Q: What surface does this minibinder cover on its target, a PIN domain-containing protein from Trypanozoon?

Target sequence: MLNITRLRNLPEDLFEVDRRQKNGSNQSGKGWPQHKELIFDFTSLVRAYNQNKFEHLTDTFNNNRILISELVLHQLDEKNKVVRSTDAANAQEDDFHPVRLRDLINFLVTNMTESWLEFQRKGTQEDKQFTQLRCLNENVETPLRLISYALYKKRQGKDVLLVTSDSGLKCEAGLNSIDSQSIENIG

Starting binder: MRFDDFMSLAERLLRRRRRIDDEDDRTDVNYDLLMLFLDFLDRFDSDDDREERRRFFDRLRRFRRR

In silico complex, binder last:
């Protein structure tokens, strides 16, 4: 357990009130999740950063935690190196522009000791049954690894939300009772 | 790798990052720092390591403010 030097922002009694008024959260009247463990696929992580959504997601009121999977961190490194070698030719890819990817990596490093940011440890924190059943060790780049991470966190009693716009991944999450939402529908 | 080795390497990477002007080279150091951080967490992840984690985090935060 890491008791980070950042002051503990204890959720007020609002946790229970907000849950009792499901769907009708009184905050923005709209879609900021609250008190969730947020797992992002690569594209959604990049978009959340570029749209400045982390400031709102992690404030003391919404109090979400951002979980960076091993898969997505690997994808970020790979994509950054690819776009770096093809610089100006990729200017039309707004989300993956080299400056934005470098800024995201710097953001993660700058905040890596904060209590609201957590990284999946290499080769751990996965649901063993799901990983074996779906042969995820034989395909280490499969997005299904995000579901294995989500199941691990859910087994720890965490309230997990998978942030993705990939309909196949949303379907797989639903089959495993993992809530999911598109980043465009958050905030 | 021992605790003091992690502290020393983190300091060296942070000082190196400060001297780098090239954004791509700086990003490479940032990624190395992140990997070192994760290796540290894997190594010092028990309740008995609480003080070491606090010291390592404090060191990283001190350089961040600079």
């Amino acid at each position: 357990m890491l008791n980070i030097t950042r002051l503990r922002n204890l959720p007020e009694d609002l946790f229970e009130v907000d849950r009792r008024q499901k769907n009708g959260s009184n905050q923005s009247g709209k879609g900021w999740p609250q008190h969730k463990e947020l797992i992002f696929d690569f594209t959604s992580l990049v978009r959340a950063y570029n749209q400045n959504k982390f400031e709102h997601l992690t404030d003391t009121f919404n109090n979400n935690r951002i979980l960076i999977s091993e898969l997505v961190l690997h994808q970020l490194d790979e994509k950054n190196k690819v776009v770096r070698s093809t610089d100006a030719a990729n200017a039309q890819e707004d989300d993956f522009h080299p400056v934005r990817l470098r800024d995201l990596i710097n953001f993660l490093v700058t905040n890596m000791t904060e209590s609201w940011l957590e990284f999946q440890r290499k080769g751990t924190q996965e649901d063993k049954q799901f990983t074996q059943l779906r042969c995820l060790n034989e395909n280490v780049e499969t997005p299904l690894r995000l579901i294995s991470y989500a199941l691990y966190k859910k087994r720890q009693g965490k309230d997990v939300l998978l942030v993705t716009s990939d309909s196949g991944l949303k379907c797989e999450a639903g089959l495993n009772s993992i809530d999911s939402q598109s980043i465009e529908n958050i905030g | 790798m021992r605790f003091d080795d992690f502290m020393s390497l983190a300091e060296r990477l942070l000082r190196r990052r400060r001297r780098i002007d090239d954004e791509d080279d700086r990003t490479d150091v940032n990624y190395d720092l992140l990997m070192l951080f994760l290796d540290f967490l894997d190594r010092f992840d028990s309740d008995d390591d609480r003080e070491e984690r606090r010291r390592f985090f404090d060191r990283l935060r001190r350089f961040r403010r600079r």

A: It covers a helical face and the neighboring strand and loops. Target residues Leu73, Ile105, Val109, Met112 and Phe119 form a hydrophobic patch, bordered by Asp77, Arg84, Arg102 and Arg121. The binder's second helix lies across it, while the third reaches target Thr113. All structures and outcomes here are computed, with no binding measured.

Q: What does Arg53Lys do, in the binder's third helix?

A: Arg53 rests against target Leu2. The variant ranks higher and becomes the parent sequence. Lys53 has no lasting target contact, but the binder shifts: its Leu33 moves from target Val109 to Met112, its Leu34 reaches Val109, and its Thr27 hydrogen-bonds to target Asn106. The gain may come from this reseating of the second helix.

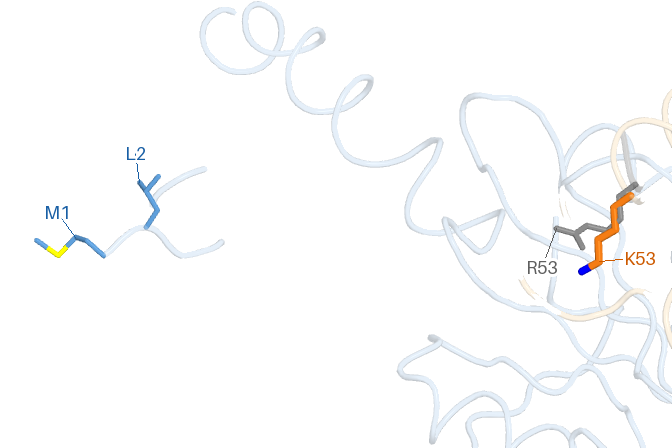
Arg53Lys beside target Met1 and Leu2, with the old side chain gray, the new one orange and target residues blue. Only one of the repeated predictions is pictured each time, with dashes for its possible hydrogen bonds; some don't hold up in repeat predictions, and the text doesn't count them.

Q: And Leu41Asp, in the second helix?

A: The backbone of Leu41 hydrogen-bonds to target Arg121. The calculation disfavors the substitution, so leucine stays. Asp41 makes no persistent contact, the binder moves, and its Arg64 loses a salt bridge to target Glu114. Leucine may help hold the helix in position in a way a short, charged side chain cannot.

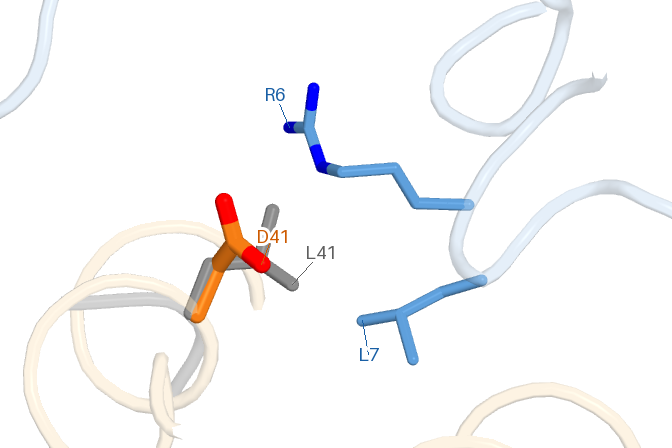
Leu41Asp with target Arg6 and Leu7, the old binder superimposed on the new pose.

Q: What about its neighbor, Asp42Trp?

A: Asp42 forms a salt bridge with target Arg121. Predicted affinity decreases, and the parent sequence is kept. Tryptophan lies against target Arg121 and Lys122, but binder Leu34 loses target Leu73. The bulky ring probably fits this polar edge at the expense of packing farther along the helix.

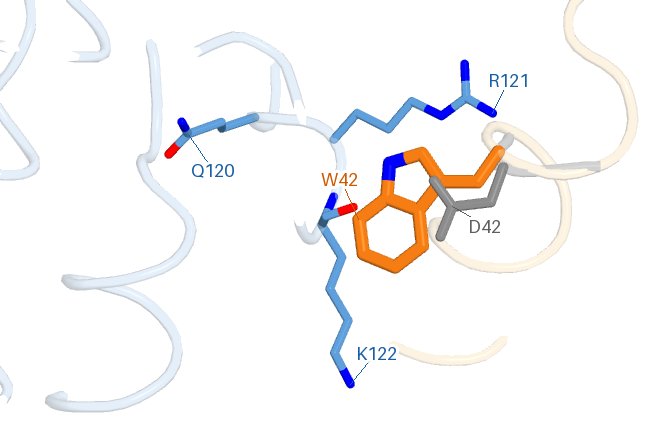
Asp42Trp with target Gln120, Arg121 and Lys122.

Q: How does Arg64Ser fare, in the binder's tail?

A: Arg64 lies against target Thr110, hydrogen-bonds to its backbone and pairs with Glu114. The ranking is essentially unchanged, and the variant is not adopted. Serine only grazes Thr110, so the arginine's interactions seem to add little, as is common for exposed, flexible residues.

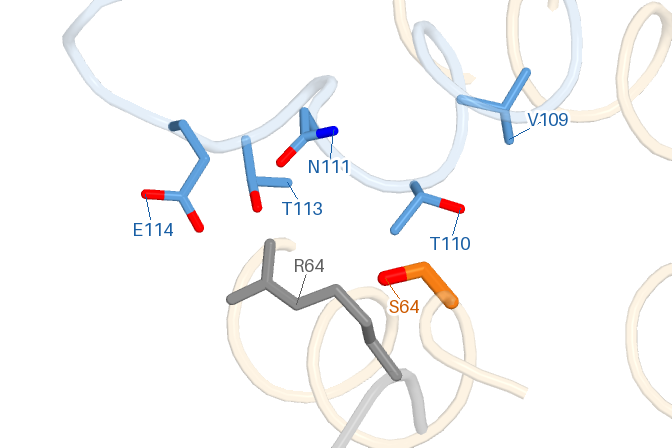
Arg64Ser with target Val109, Thr110, Asn111, Thr113 and Glu114.

Q: What happens with Tyr31Trp, midway along the second helix?

A: Tyr31 sits against target Asp77. This variant underperforms badly in silico and is dropped. Tryptophan touches target Leu73 and Ile105 as well as Asp77, but the binder shifts, parting its Leu34 from Leu73 and its Leu60 from target Met112. The larger ring likely disturbs its neighbors' fit.

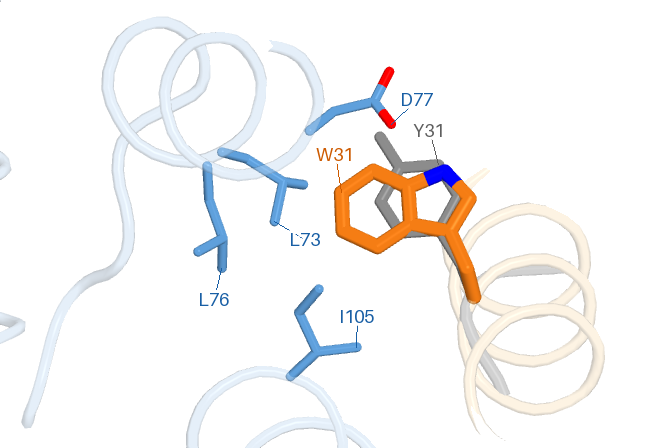
Tyr31Trp with target Leu73, Leu76, Asp77 and Ile105.

Q: And Asp24Lys, Asp28Ala and Asp42Leu together?

A: These second-helix aspartates form salt bridges with target Arg102, Arg84 and Arg121, respectively, and Asp24 also contacts Arg84. The variant is far less likely to bind, by the model, so none is kept. Lys24 lies against Arg102, Ala28 and Leu42 scarcely reach the target, and the binder shifts. Stripping negative charge and placing lysine among arginines plausibly hurts, though the effects cannot be separated.

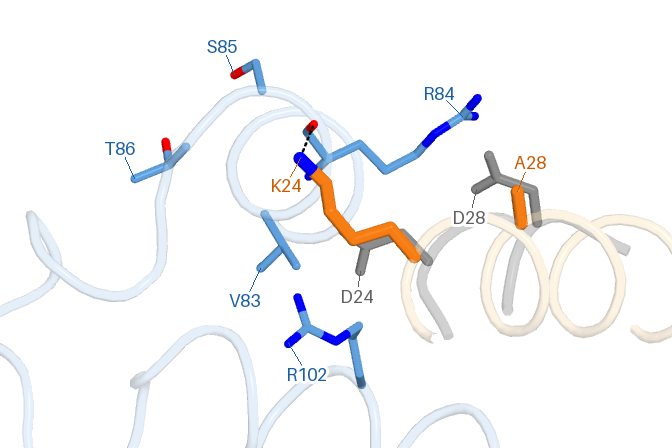
Asp24Lys and Asp28Ala with target Val83, Arg84, Ser85, Thr86 and Arg102.

Q: What does Asn30Pro do within that helix?

A: Asn30 hydrogen-bonds to target Asn106 and touches Val109. The variant ranks far lower and is set aside. The model cannot place it reliably, so there are no new contacts to interpret. Proline lacks the backbone amide hydrogen a helix needs and probably distorts the main binding element.

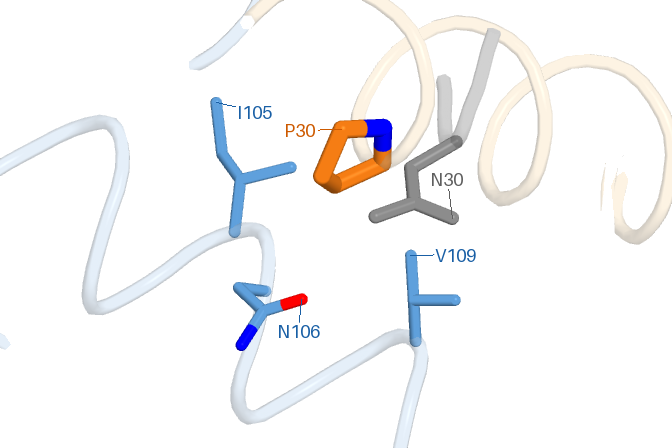
Asn30Pro with target Ile105, Asn106 and Val109.

Q: What about Leu38Ile?

A: Leu38, in the second helix, leans on target Phe119. The calculation favors isoleucine, which enters the parent sequence. It keeps that contact, while binder Asp39 gains a salt bridge to target Lys122. Against that, binder Thr27 loses its hydrogen bond and Asp28 approaches the like-charged target Asp77. Branching nearer the backbone may suit Phe119 better, though the contacts do not settle the cause.

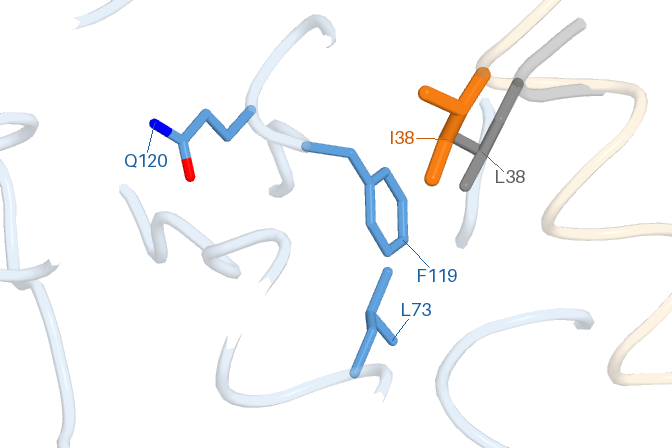
Leu38Ile with target Leu73, Phe119 and Gln120.

Q: And Phe57Tyr, in the third helix?

A: Phe57 touches target Thr113. Predicted affinity stays about level, and phenylalanine remains. Tyrosine makes the same contact, and its hydroxyl apparently finds no useful partner.

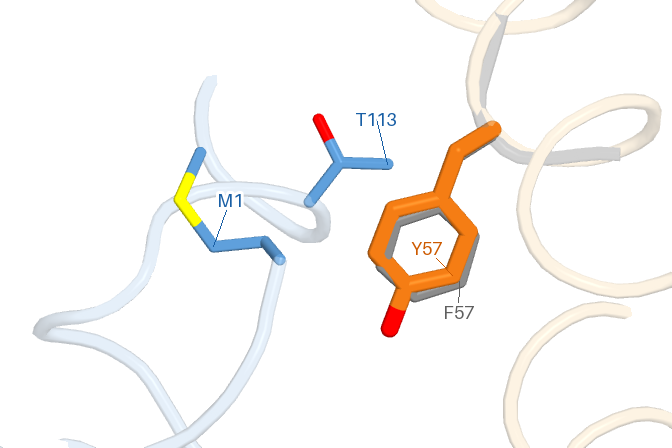
Phe57Tyr with target Met1 and Thr113.

Q: How does Ile38Ala compare?

A: Ile38 lies against target Phe119. Predicted affinity decreases sharply, so isoleucine stays. Alanine loses steady contact with the target, and a new contact between binder Leu34 and target Leu108 does not compensate. This position seems to need enough hydrophobic bulk to reach Phe119.

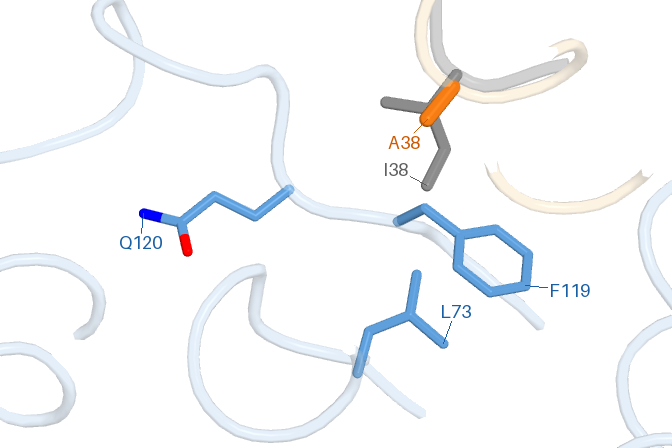
Ile38Ala with target Leu73, Phe119 and Gln120.

Q: What happens when Phe37Ile, Arg61Met and Arg64Gln are combined?

A: Phe37, in the second helix, covers target Met112, Thr113 and Phe119. Arg61, in the third, hydrogen-bonds to Thr113, and Arg64 contacts target Thr110 and Glu114. The combination is strongly disfavored by the calculation and is discarded. Ile37 retains only Met112, Met61 and Gln64 disengage, and binder Leu60 lifts away as the pose changes. Since serine is tolerated at 64, the other two substitutions are likelier causes, but neither is isolated.

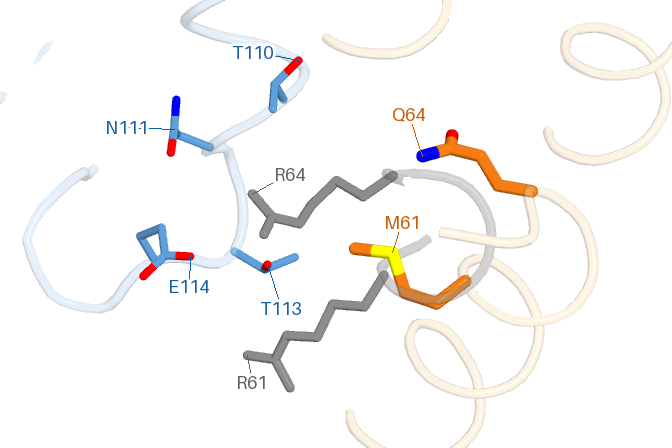
Arg61Met and Arg64Gln with target Thr110, Asn111, Thr113 and Glu114.

Q: What about Phe57Lys?

A: Again the old ring touches target Thr113. The variant ranks about the same, leaving the parent sequence as it is. Lysine also reaches Thr113, while binder Thr27 regains its hydrogen bond to target Asn106 and binder Phe37 loses target Phe119. Position 57 appears not to need an aromatic ring.

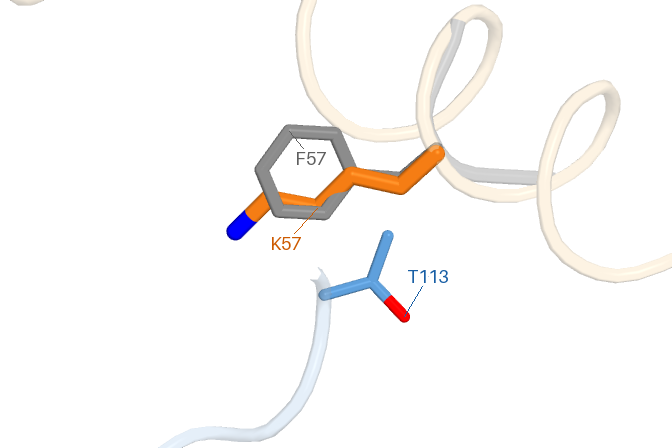
Phe57Lys with target Thr113.

Q: What does Asp28Glu do?

A: Asp28 pairs with target Arg84 while sitting close to target Asp77. Glutamate underperforms in silico and is not retained. It preserves the salt bridge and avoids Asp77, but binder Leu34 trades target Leu73 for Leu108. The longer side chain may nudge the helix out of its preferred position.

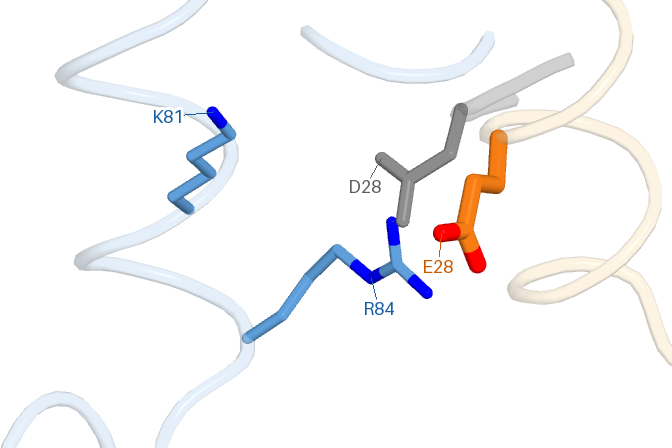
Asp28Glu with target Lys81 and Arg84.

Q: And Asp28Ala alone?

A: It replaces the same aspartate, near target Arg84 and Asp77. The variant ranks lower, so Asp28 stays. Alanine hardly reaches Arg84, binder Asp24 loses its backbone hydrogen bond to that arginine, and binder Leu34 again leaves target Leu73. Together with glutamate, this suggests that both charge and length matter here.

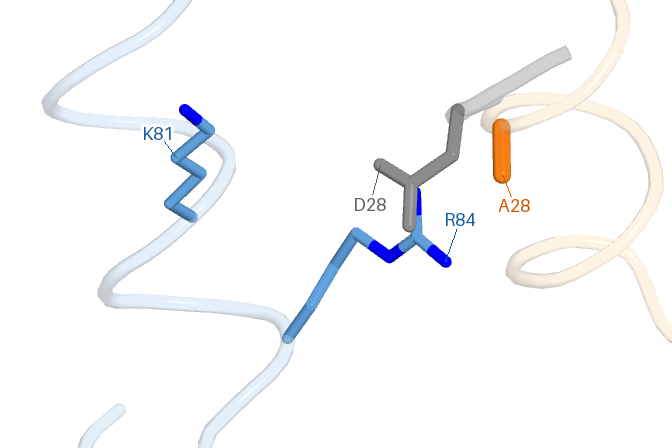
Asp28Ala with target Lys81 and Arg84.

Q: How does Leu60Tyr fare, in the third helix?

A: Leu60 rests on target Met112 and Thr113. By the model, the variant is less likely to bind, and leucine is kept. Tyrosine touches the same residues, but binder Arg64 loses its salt bridge and binder Leu34 swaps target Leu73 for Leu108. The extra bulk probably disturbs the neighboring helix's fit.

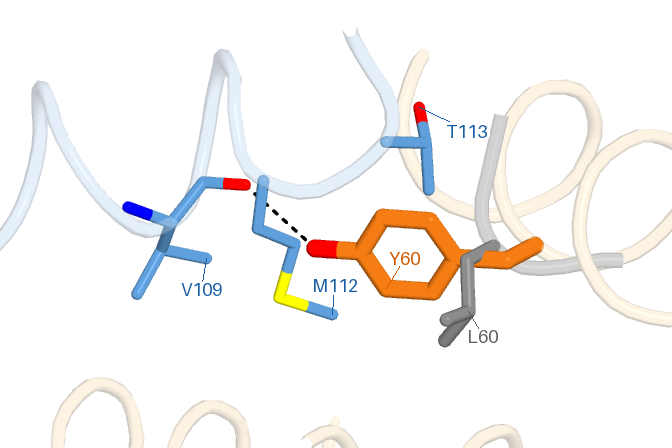
Leu60Tyr with target Val109, Met112 and Thr113.

Q: What about Asp24Asn, Thr27Val and Asp42Ser together?

A: Asp24 contacts target Arg84 and forms a salt bridge with Arg102. Thr27 lies against target Arg102 and Ile105, and Asp42 now simply touches Arg121. The variant outperforms the parent sequence in silico and replaces it. Asn24 hydrogen-bonds to Arg102, Val27 keeps threonine's contacts, and Ser42 hydrogen-bonds to the backbone of target Lys122. Binder Tyr31 also gains a hydrogen bond to the backbone of target Leu73. Valine may suit the nonpolar Ile105, and neutral hydrogen bonds may stand in for charge, but no single substitution can be credited.

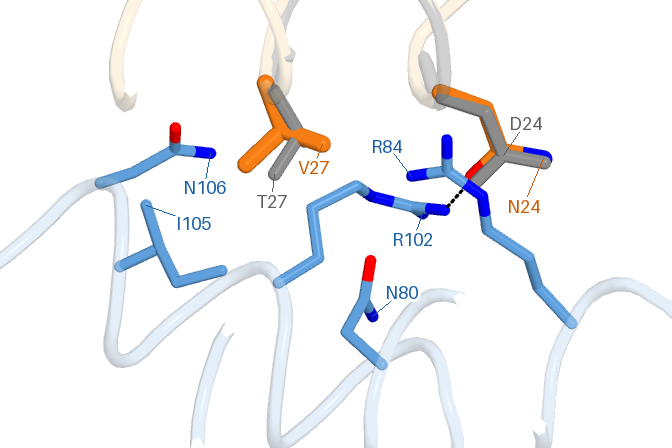
Thr27Val and Asp24Asn with target Asn80, Arg84, Arg102, Ile105 and Asn106.

Q: And Arg18Gly with Asn30Ala and Leu34Ile?

A: Arg18, in the first helix, has no stable target contact. Asn30 engages target Asn106 and Val109, and Leu34 sits among target Leu73, Val109, Met112 and Phe119. Predicted affinity is about unchanged, and the substitutions are not carried forward. Gly18 makes no steady contact either, Ala30 keeps only Val109, and Ile34 exchanges Met112 for Leu108. Binder Arg17 now hydrogen-bonds to Asn106. Gains may offset losses, but Asn30's hydrogen bond looks replaceable, which fits proline's harm coming from the backbone.

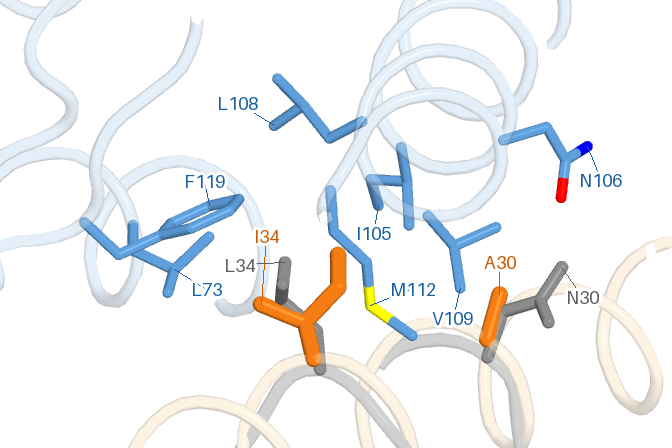
Leu34Ile and Asn30Ala with target Leu73, Ile105, Asn106, Leu108, Val109, Met112 and Phe119.

Q: What does Met35Asp do, in the second helix?

A: Met35 lies against target Leu73. Predicted affinity decreases steeply, and methionine stays. No dependable binding arrangement emerges, so the explanation is an inference: a charge beside Leu73 would be costly to bury and would replace hydrophobic packing.

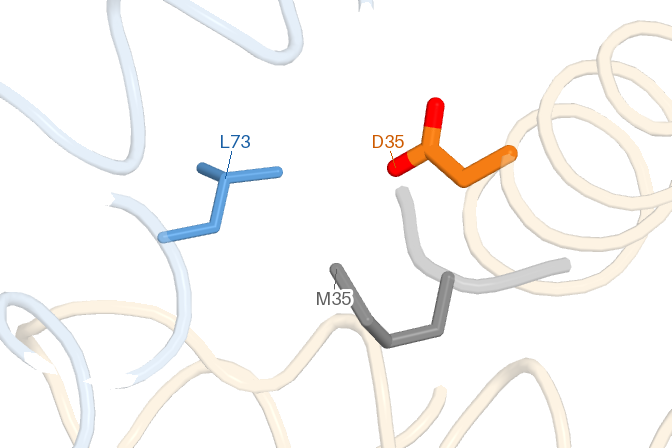
Met35Asp with target Leu73, the variant superimposed on the earlier design's pose.

Q: Which design ranks highest overall?

A: The one carrying Asp24Asn, Thr27Val, Leu38Ile, Asp42Ser and Arg53Lys. It ranks far above the starting binder, and its interface is predicted with confidence.

Final binder: MRFDDFMSLAERLLRRRRRIDDENDRVDVNYDLLMLFIDFLSRFDSDDDREEKRRFFDRLRRFRRR

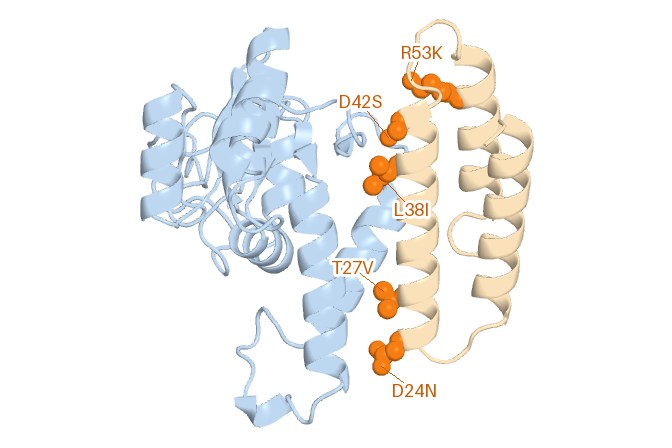
The final complex, with the target pale blue, the binder pale orange and side chains that differ from the start as orange spheres.

Q: What does this target want from a binder?

A: The predictions favor an unbroken helix presenting a hydrophobic face to target Leu73, Val109, Met112 and Phe119. That means leucine or possibly isoleucine at binder position 34, a nonpolar residue such as methionine at 35, probably phenylalanine at 37, and isoleucine at 38. Tyrosine is preferred to tryptophan at 31, leucine to aspartate at 41, and leucine to tyrosine at 60.

Around that core, they favor aspartate at binder position 28 facing target Arg84, and Asn24, Val27 and Ser42 as a set. Binder Arg61 may help by holding target Thr113, while positions 57 and 64 are tolerant, and lysine is preferred to arginine at 53.

The model disfavors proline in the binding helix, charge against target Leu73, too little bulk against Phe119, and larger rings at binder positions 31, 42 and 60. Several lower-ranking variants pull binder Leu34 off target Leu73, so that contact appears worth protecting.